The target was a DUF2599 domain-containing protein from Micrococcaceae.

Target sequence: MNSIYPITADPWLGVDLYTNVYISTGGDADGQGWKINATPTTWGKANRAPHIWFAHRDELKTKAGRWNESVQEQLYCHIAGYPRSLPEYNLESWRPVVNWSISLAKYRCNPYSGAIS

Starting antibody Fv, numbered sequentially along each chain: VH: DVQLQESGPSLVKPSQTLSLTCSVTGDSITFDVWSWIRKFPGNRLEYMGYVIYDGSTYYNPSLKSRISITRDTSKNQYYLDLNSVTTEDTATYYCANLLLIYWGQGTLVTVSA VL: DIVLTQSPATLSVTPGNSVSLSCRASQSIRNYLHWYQQKSHESPRLLIKFASERFSGIPSRFSGSGSGTDFTLSINSVETEDFGMYFCQQNAIANFTFGGGTKLEIK

Predicted starting complex, target first:
Amino acid sequence: MNSIYPITADPWLGVDLYTNVYISTGGDADGQGWKINATPTTWGKANRAPHIWFAHRDELKTKAGRWNESVQEQLYCHIAGYPRSLPEYNLESWRPVVNWSISLAKYRCNPYSGAIS
Amino acid sequence: DVQLQESGPSLVKPSQTLSLTCSVTGDSITFDVWSWIRKFPGNRLEYMGYVIYDGSTYYNPSLKSRISITRDTSKNQYYLDLNSVTTEDTATYYCANLLLIYWGQGTLVTVSA
Amino acid sequence: DIVLTQSPATLSVTPGNSVSLSCRASQSIRNYLHWYQQKSHESPRLLIKFASERFSGIPSRFSGSGSGTDFTLSINSVETEDFGMYFCQQNAIANFTFGGGTKLEIK
Repeated sequence: MNSIYPITADPWLGVDLYTNVYISTGGDADGQGWKINATPTTWGKANRAPHIWFAHRDELKTKAGRWNESVQEQLYCHIAGYPRSLPEYNLESWRPVVNWSISLAKYRCNPYSGAIS
Repeated sequence: DVQLQESGPSLVKPSQTLSLTCSVTGDSITFDVWSWIRKFPGNRLEYMGYVIYDGSTYYNPSLKSRISITRDTSKNQYYLDLNSVTTEDTATYYCANLLLIYWGQGTLVTVSA
Repeated sequence: DIVLTQSPATLSVTPGNSVSLSCRASQSIRNYLHWYQQKSHESPRLLIKFASERFSGIPSRFSGSGSGTDFTLSINSVETEDFGMYFCQQNAIANFTFGGGTKLEIK
């Protein structure tokens, strides 16, 4: 009996929210971490509605080919928080999972080991 | 020790701007992110938006271009302006921090001719 | 938007009995669900954060459970001061939303 595979969002239906997405490695103590470096478009900087947040997630997850809950909350923190002058978001796999609103309020989107969620 | 207090008019006429002040004591407003929330008759709560440390803002899309949240760090106050109000904007308005831990007591604003 | 649906709308209880309040999210929000109490003429008070973590100073008769889309606030042995409105709230994404509330009232 065939199981039905999950259907992913169709990425080509969305407007590009990021123009330059690339991966860096080796930023954590064990050299196992990875970092998503992503440059938002003007559209990506302007759009903060809830369904656009999921489009941000889906576009970056697809373009980066790597994902975890920590980088998801870091992404949401960057979308939620200003300043819009930042040329690039740096989402680091080794940071603890901290809800974006706590991260924004207490850690300016850069929670560290031992951060209180 | 953080305390928030809303102030402003309790009655606003339709088409005017509703303007409220939140006075914060017990901490500097530069150490948190600050929000406005309102409760309509019938107990529906609506998150309106926030202002962060550098004055940047987030607004609920339903309020779009009608809302402005600003701050004055020298007075330790932040503000709500809601333009072009209608009777549907009658609500109790609360200031709170982003995490919704510290709340003001709320101020009822009635929009009526 | 993430819609939070609370049930029941009103819950009548005799003090000393236990109750459970339901909140359902329109999509998964992991454990990013928080419970508030609001008594007449007061501002909301945080009871439970992150689905199950009791906030500082909240009596142990309050507890929360659930994850994903289905969440429950339980009040063991309701006391007279517990009557009022209860709201769930999500912070999974920036447009925070609240449930419609459950009114807890004396039977």

All structures and binding effects were computed rather than measured.

Round 1 introduced H:I52Y in CDR-H2, where the isoleucine had rested against Gly81 (H: and L: mark heavy- and light-chain residues; target residues have no prefix). Predicted recognition of the target was about equal to that of the starting design, which remained the baseline. The tyrosine also reached Tyr82 and Leu104, but H:Tyr53 lost its packing on Leu104, suggesting an even trade.

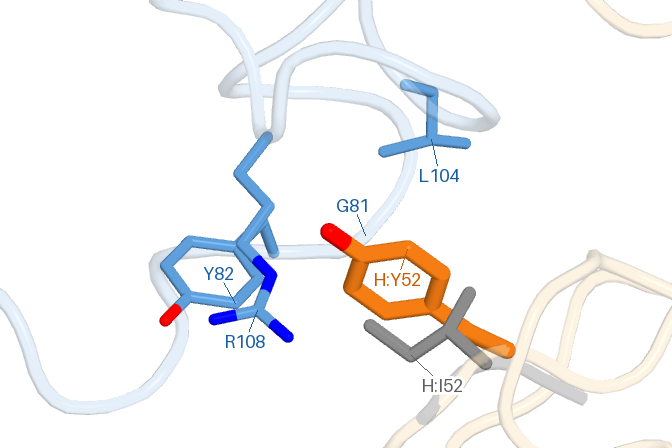
H:I52Y near Gly81, Tyr82, Leu104 and Arg108, with the old side chain gray, the new one orange and target residues blue. Here and below, any dashes link polar atoms that lie close in one sampled model; only those that persist from model to model count as bonds in the text.

Round 2 tested L:F50Y in CDR-L2, whose phenylalanine touched Asn99, Ile102 and Ser117. The variant was predicted to bind about as strongly as the baseline. The ring kept the same neighbors, and its hydroxyl apparently added little.

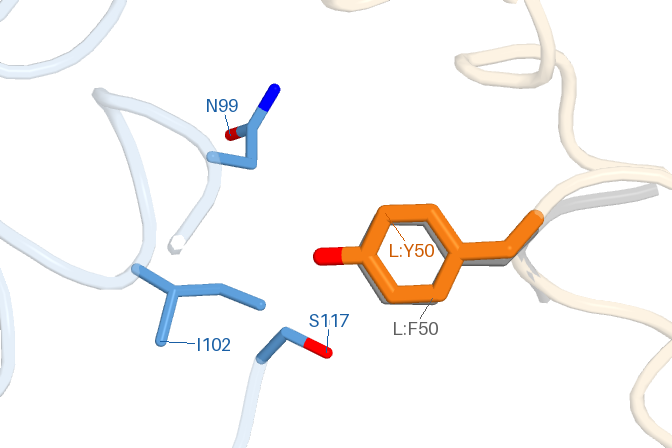
L:F50Y beside Asn99, Ile102 and Ser117.

Round 3 combined H:I52T + L:A92S. The isoleucine lay against Gly81, and the CDR-L3 alanine's backbone hydrogen-bonded to Trp100. Prediction flagged a possible affinity gain, and the pair entered the baseline. H:Thr52 added a hydrogen bond to the Gly81 backbone, while L:Ser92 kept the bond to Trp100. Other heavy-chain hydrogen bonds formed to Arg84, Ala105 and Arg108, although some packing on Leu104 and Phe54 disappeared. A small hydroxyl side chain plausibly suited glycine's accessible backbone, but neither mutation was tested alone.

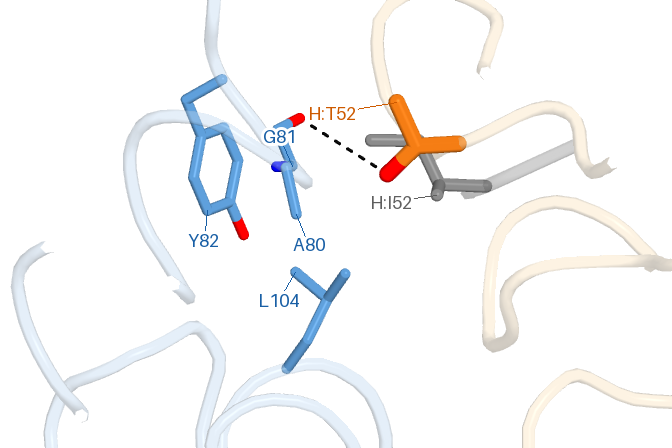
H:I52T with Ala80, Gly81, Tyr82 and Leu104.

Round 4 made H:L98Y in CDR-H3, where leucine sat against Ser101 and Leu104. The change hurt predicted binding severely and was dropped. The variant could not be placed reliably, so no contacts explained the loss; perhaps the rigid ring was too large for the site.

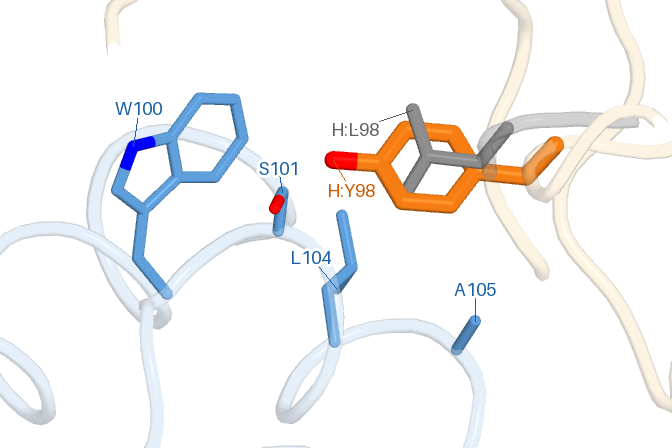
H:L98Y near Trp100, Ser101, Leu104 and Ala105.

Round 5 tried L:F50Q, replacing the ring beside Asn99, Ile102 and Ser117. Against the target, the variant performed better than the baseline in prediction and was carried forward. Glutamine retained contact with Ile102 and hydrogen-bonded to Ser117, which neither aromatic residue had done. That bond may have outweighed a lost one between H:Asp54 and Arg84, and the approach of L:Lys49 to the like-charged Lys106.

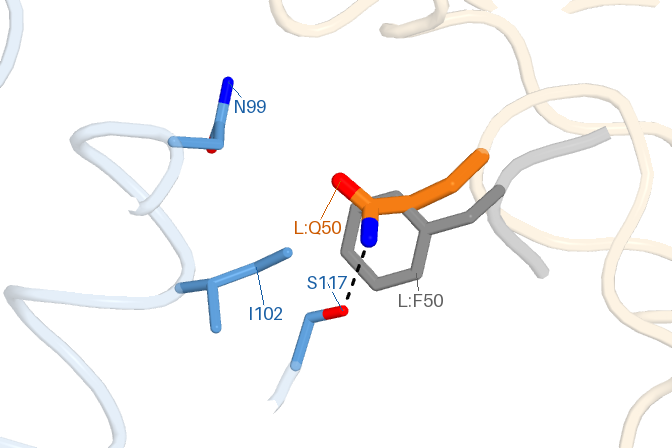
L:F50Q beside Asn99, Ile102 and Ser117.

Round 6 paired L:N91V + L:S92I. Both original residues bonded to Trp100 through their backbones; the asparagine also held Asn99 that way, and Asn99 and Ser101 through its side chain. I judged the pair neutral for predicted binding, and the baseline stood. The backbone bonds survived while the side-chain bonds vanished, suggesting that this stretch relied mainly on its backbone.

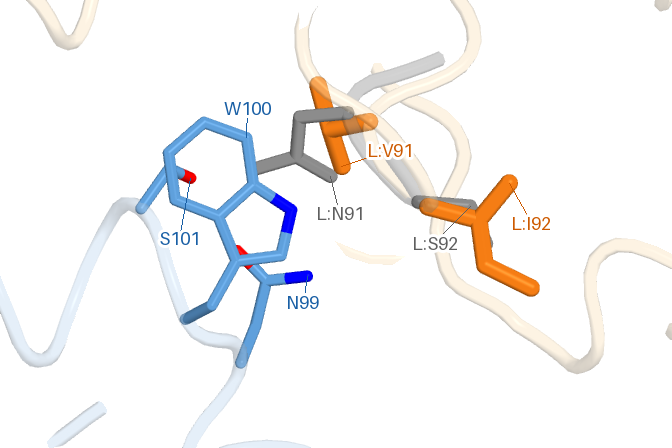
L:N91V + L:S92I with Asn99, Trp100 and Ser101.

Round 7 placed L:Y32N in CDR-L1, where tyrosine leaned on Glu73 and Asn99. Modelled recognition roughly matched the baseline, which was retained. A new hydrogen bond to Asn99 seemingly offset the loss of ring packing and of the bond from L:Gln50 to Ser117.

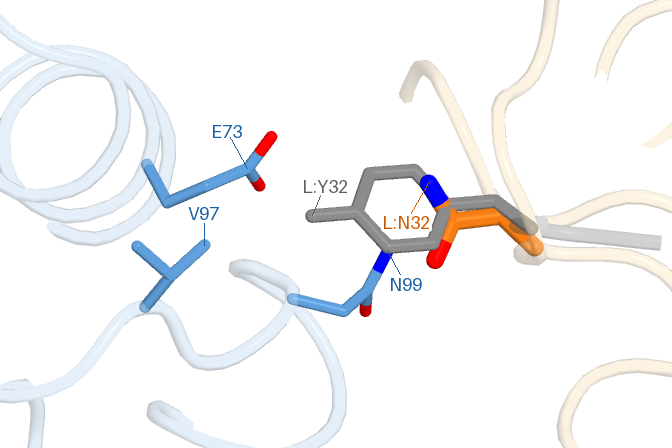
L:Y32N near Glu73, Val97 and Asn99.

Round 8 brought H:S56I + L:I93L. The CDR-H2 serine touched Pro83 and hydrogen-bonded to Arg84, while the CDR-L3 isoleucine met Pro50, Trp53 and Phe54. The variant was predicted to bind more strongly and became the baseline. H:Ile56 settled against Gly81, and L:Leu93 exchanged Pro50 for Tyr76. Better nonpolar fit, including leucine's different branching among the aromatic rings, may have outweighed lost hydrogen bonds to Arg84, Ser85 and Ala105. The two contributions could not be separated.

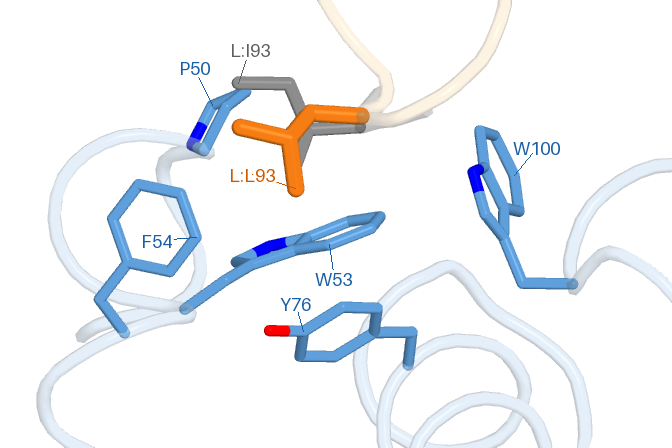
L:I93L among Pro50, Trp53, Phe54, Tyr76 and Trp100.

Round 9 examined L:A94P, at a CDR-L3 alanine contacting Trp53 and Trp100. Prediction flagged it as possibly making no difference to affinity, and it was not kept. Proline held both tryptophans and added Pro50, but L:Leu93 left Tyr76, perhaps cancelling the benefit.

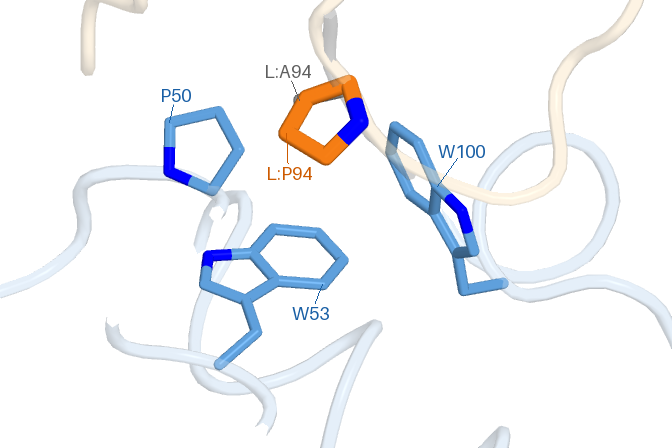
L:A94P with Pro50, Trp53 and Trp100.

Round 10 tested L:N91S + L:A94P, changing the asparagine bonded to Asn99, Trp100 and Ser101 and the alanine beside Trp53 and Trp100. The change was neutral for computed binding and was set aside. Serine lost only the Ser101 bond, while Pro50 contact was again gained and Tyr76 contact lost, an apparently balanced exchange.

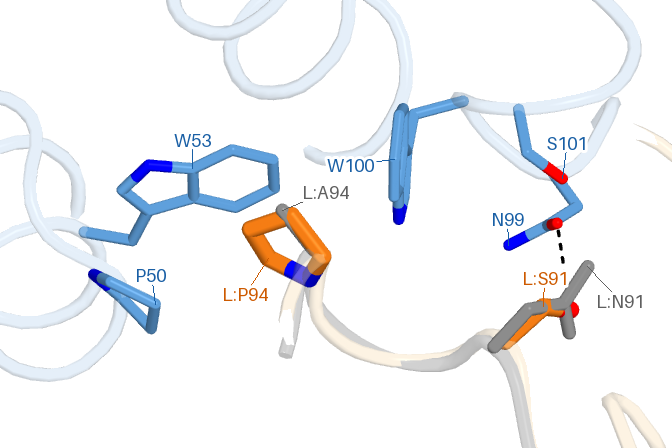
L:N91S + L:A94P near Pro50, Trp53, Asn99, Trp100 and Ser101.

Round 11 introduced L:R30I + L:F96W. The CDR-L1 arginine formed a salt bridge with Glu69, and the CDR-L3 phenylalanine lay against Trp100. In the model, the variant performed far worse than the baseline and was discarded. L:Ile30 only grazed Glu69, whereas L:Trp96 contacted Trp100 and Ser101. Losing the charge pair was a likely cause, although a penalty from the larger ring could not be excluded.

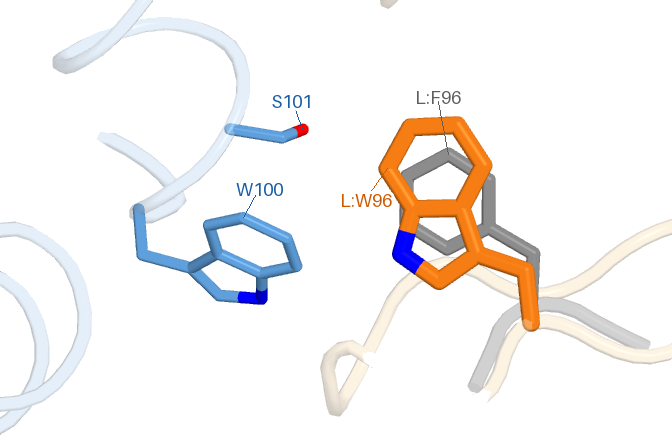
L:F96W beside Trp100 and Ser101.

Round 12 isolated L:N91S, replacing the amide that bonded to Asn99 and Ser101. I rated it neutral for predicted binding, and the baseline was unchanged. Serine preserved the backbone bonds and a side-chain bond to Asn99, so the Ser101 bond appeared dispensable.

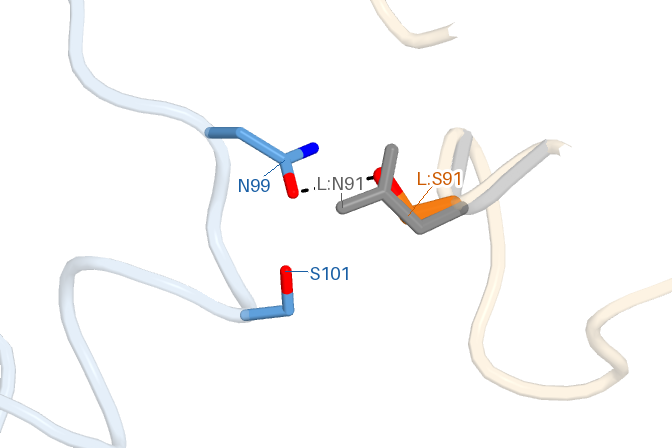
L:N91S with Asn99 and Ser101.

Round 13 made H:T30E + L:N95D, where the CDR-H1 threonine brushed Arg108 and the CDR-L3 asparagine rested on Pro50. Predicted recognition was level with the baseline, and neither mutation was retained. Both acids kept much the same contacts without forming a salt bridge, which probably left their charges with little to contribute.

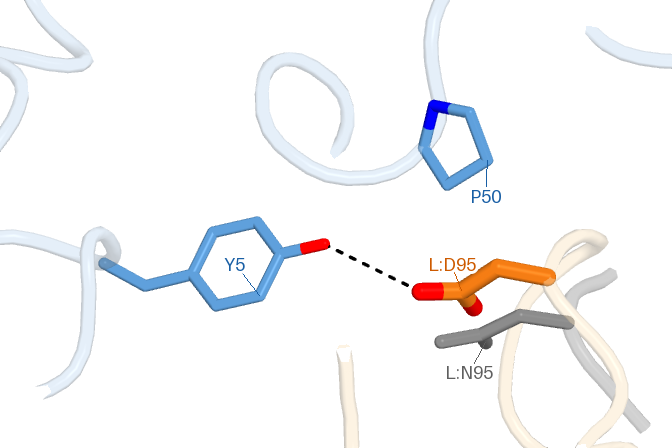
L:N95D near Tyr5 and Pro50.

Round 14 tried H:I56V + L:F96I, at residues touching Gly81 and Trp100, respectively. The variant was expected to bind about as strongly as the baseline and did not replace it. Valine still reached Gly81. L:Ile96 made no lasting contact, but H:Leu98 now met Trp100, possibly compensating.

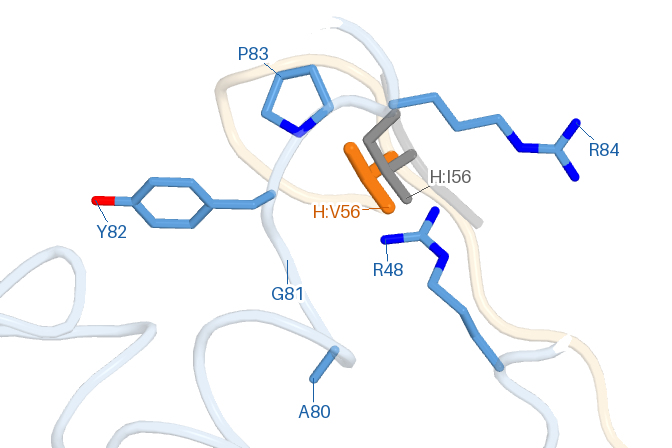
H:I56V with Arg48 and the stretch from Ala80 to Arg84.

Round 15 combined H:T57E + L:N95W. The CDR-H2 threonine scarcely reached Arg48, and the asparagine contacted Pro50. The calculation flagged a possible tie in affinity, leaving the baseline in place. H:Glu57 bonded to Arg48 through its backbone, H:Tyr58 also engaged Arg48, and L:Trp95 stayed on Pro50. Lost CDR-L3 packing on Trp53 and Trp100 may have offset these additions.

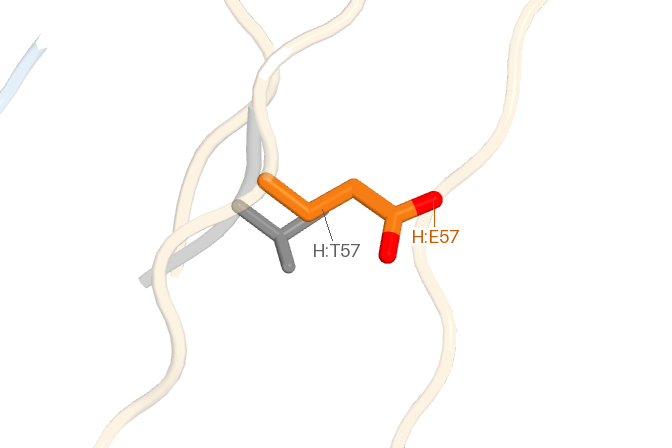
H:T57E, with no target residue close enough to be drawn.

Round 16 examined H:D32E + H:T57V, at CDR-H1 and CDR-H2 residues that lightly touched Ala105 and Arg48, respectively. The change was neutral for predicted binding and was not adopted. Neither replacement held a stable contact, suggesting that both positions were peripheral.

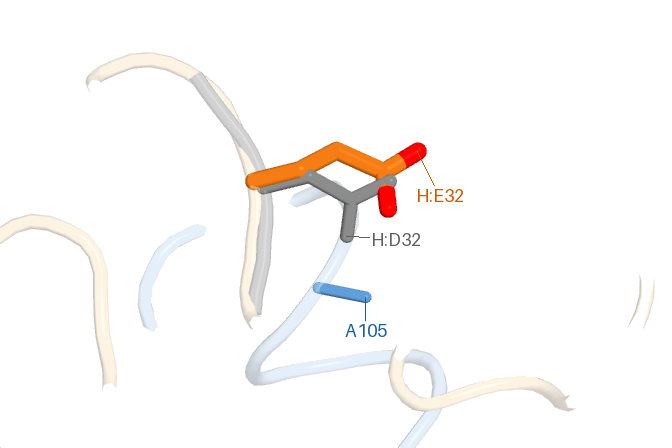
H:D32E near Ala105.

Round 17 tested H:Y50F in CDR-H2, where tyrosine hydrogen-bonded to the Ala80 backbone and pressed against Trp100. In prediction, the variant performed on par with the baseline, and tyrosine stayed. Phenylalanine gave up the bond but kept Trp100 and added Leu104, implying that the ring could suffice without its hydroxyl.

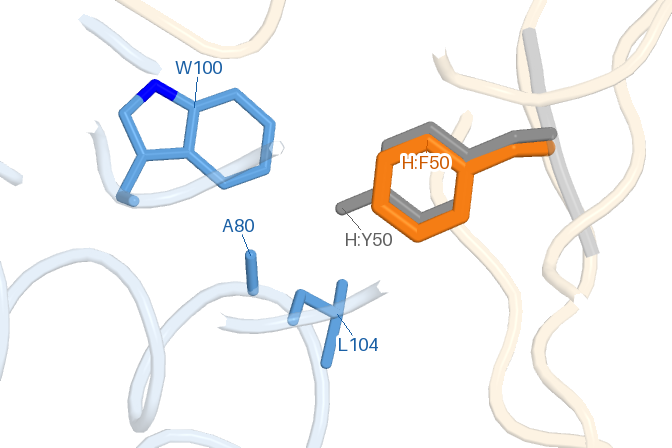
H:Y50F with Ala80, Trp100 and Leu104.

Round 18 paired H:Y50V + H:T52V, replacing that tyrosine beside Ala80 and Trp100 and a threonine that by then only skimmed Gly81 and Leu104. I counted the pair a large loss for predicted binding, and it was not carried forward. H:Val50 had no persistent contact. H:Val52 reached Leu104, but other residues lost packing on Leu104, Gly81 and Tyr76. Since phenylalanine had been tolerated, removal of the ring was the likelier cause, though neither valine was tested alone.

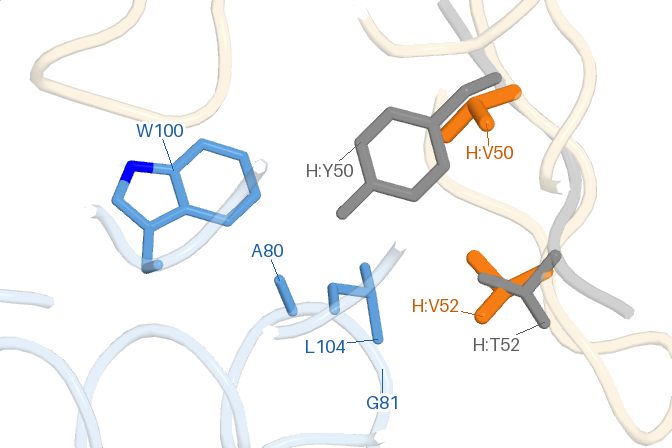
H:Y50V + H:T52V near Ala80, Gly81, Trp100 and Leu104.

The best design was the baseline established in round 8, carrying H:I52T + H:S56I + L:F50Q + L:A92S + L:I93L. It was predicted to bind far better than the starting design, with a confidently modelled interface.

Final sequence: VH: DVQLQESGPSLVKPSQTLSLTCSVTGDSITFDVWSWIRKFPGNRLEYMGYVTYDGITYYNPSLKSRISITRDTSKNQYYLDLNSVTTEDTATYYCANLLLIYWGQGTLVTVSA VL: DIVLTQSPATLSVTPGNSVSLSCRASQSIRNYLHWYQQKSHESPRLLIKQASERFSGIPSRFSGSGSGTDFTLSINSVETEDFGMYFCQQNSLANFTFGGGTKLEIK

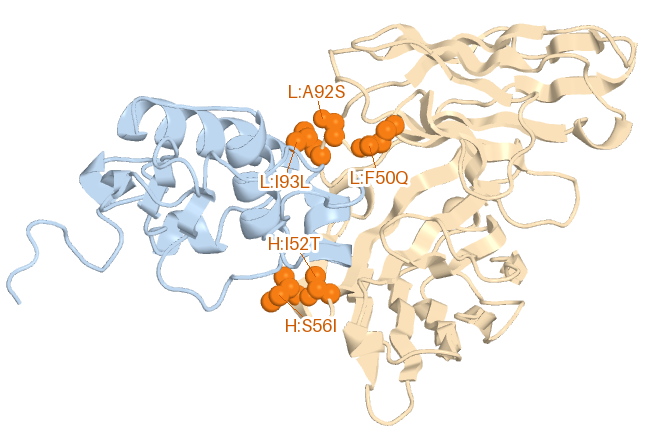
The final complex, with the target pale blue, the binder pale orange and side chains that differ from the start as orange spheres.

The predictions favored a binder that surrounded Trp100 and its neighbors, with backbone hydrogen bonds from L:Asn91 and L:Ser92, an aromatic ring at H:50, and H:Leu98 and H:Leu99 against the helix at Ser101. They preferred glutamine to an aromatic residue at L:50, near Ser117. On the evidence of paired mutations, they also favored a positive charge at L:30 facing Glu69, leucine at L:93 among Trp53, Phe54 and Tyr76, and threonine at H:52 with an aliphatic residue at H:56 near Gly81. Added acids at the periphery brought no predicted benefit. The changes to avoid were tyrosine at H:98, removal of the Glu69 salt bridge together with a larger ring at L:96, and valines at both H:50 and H:52.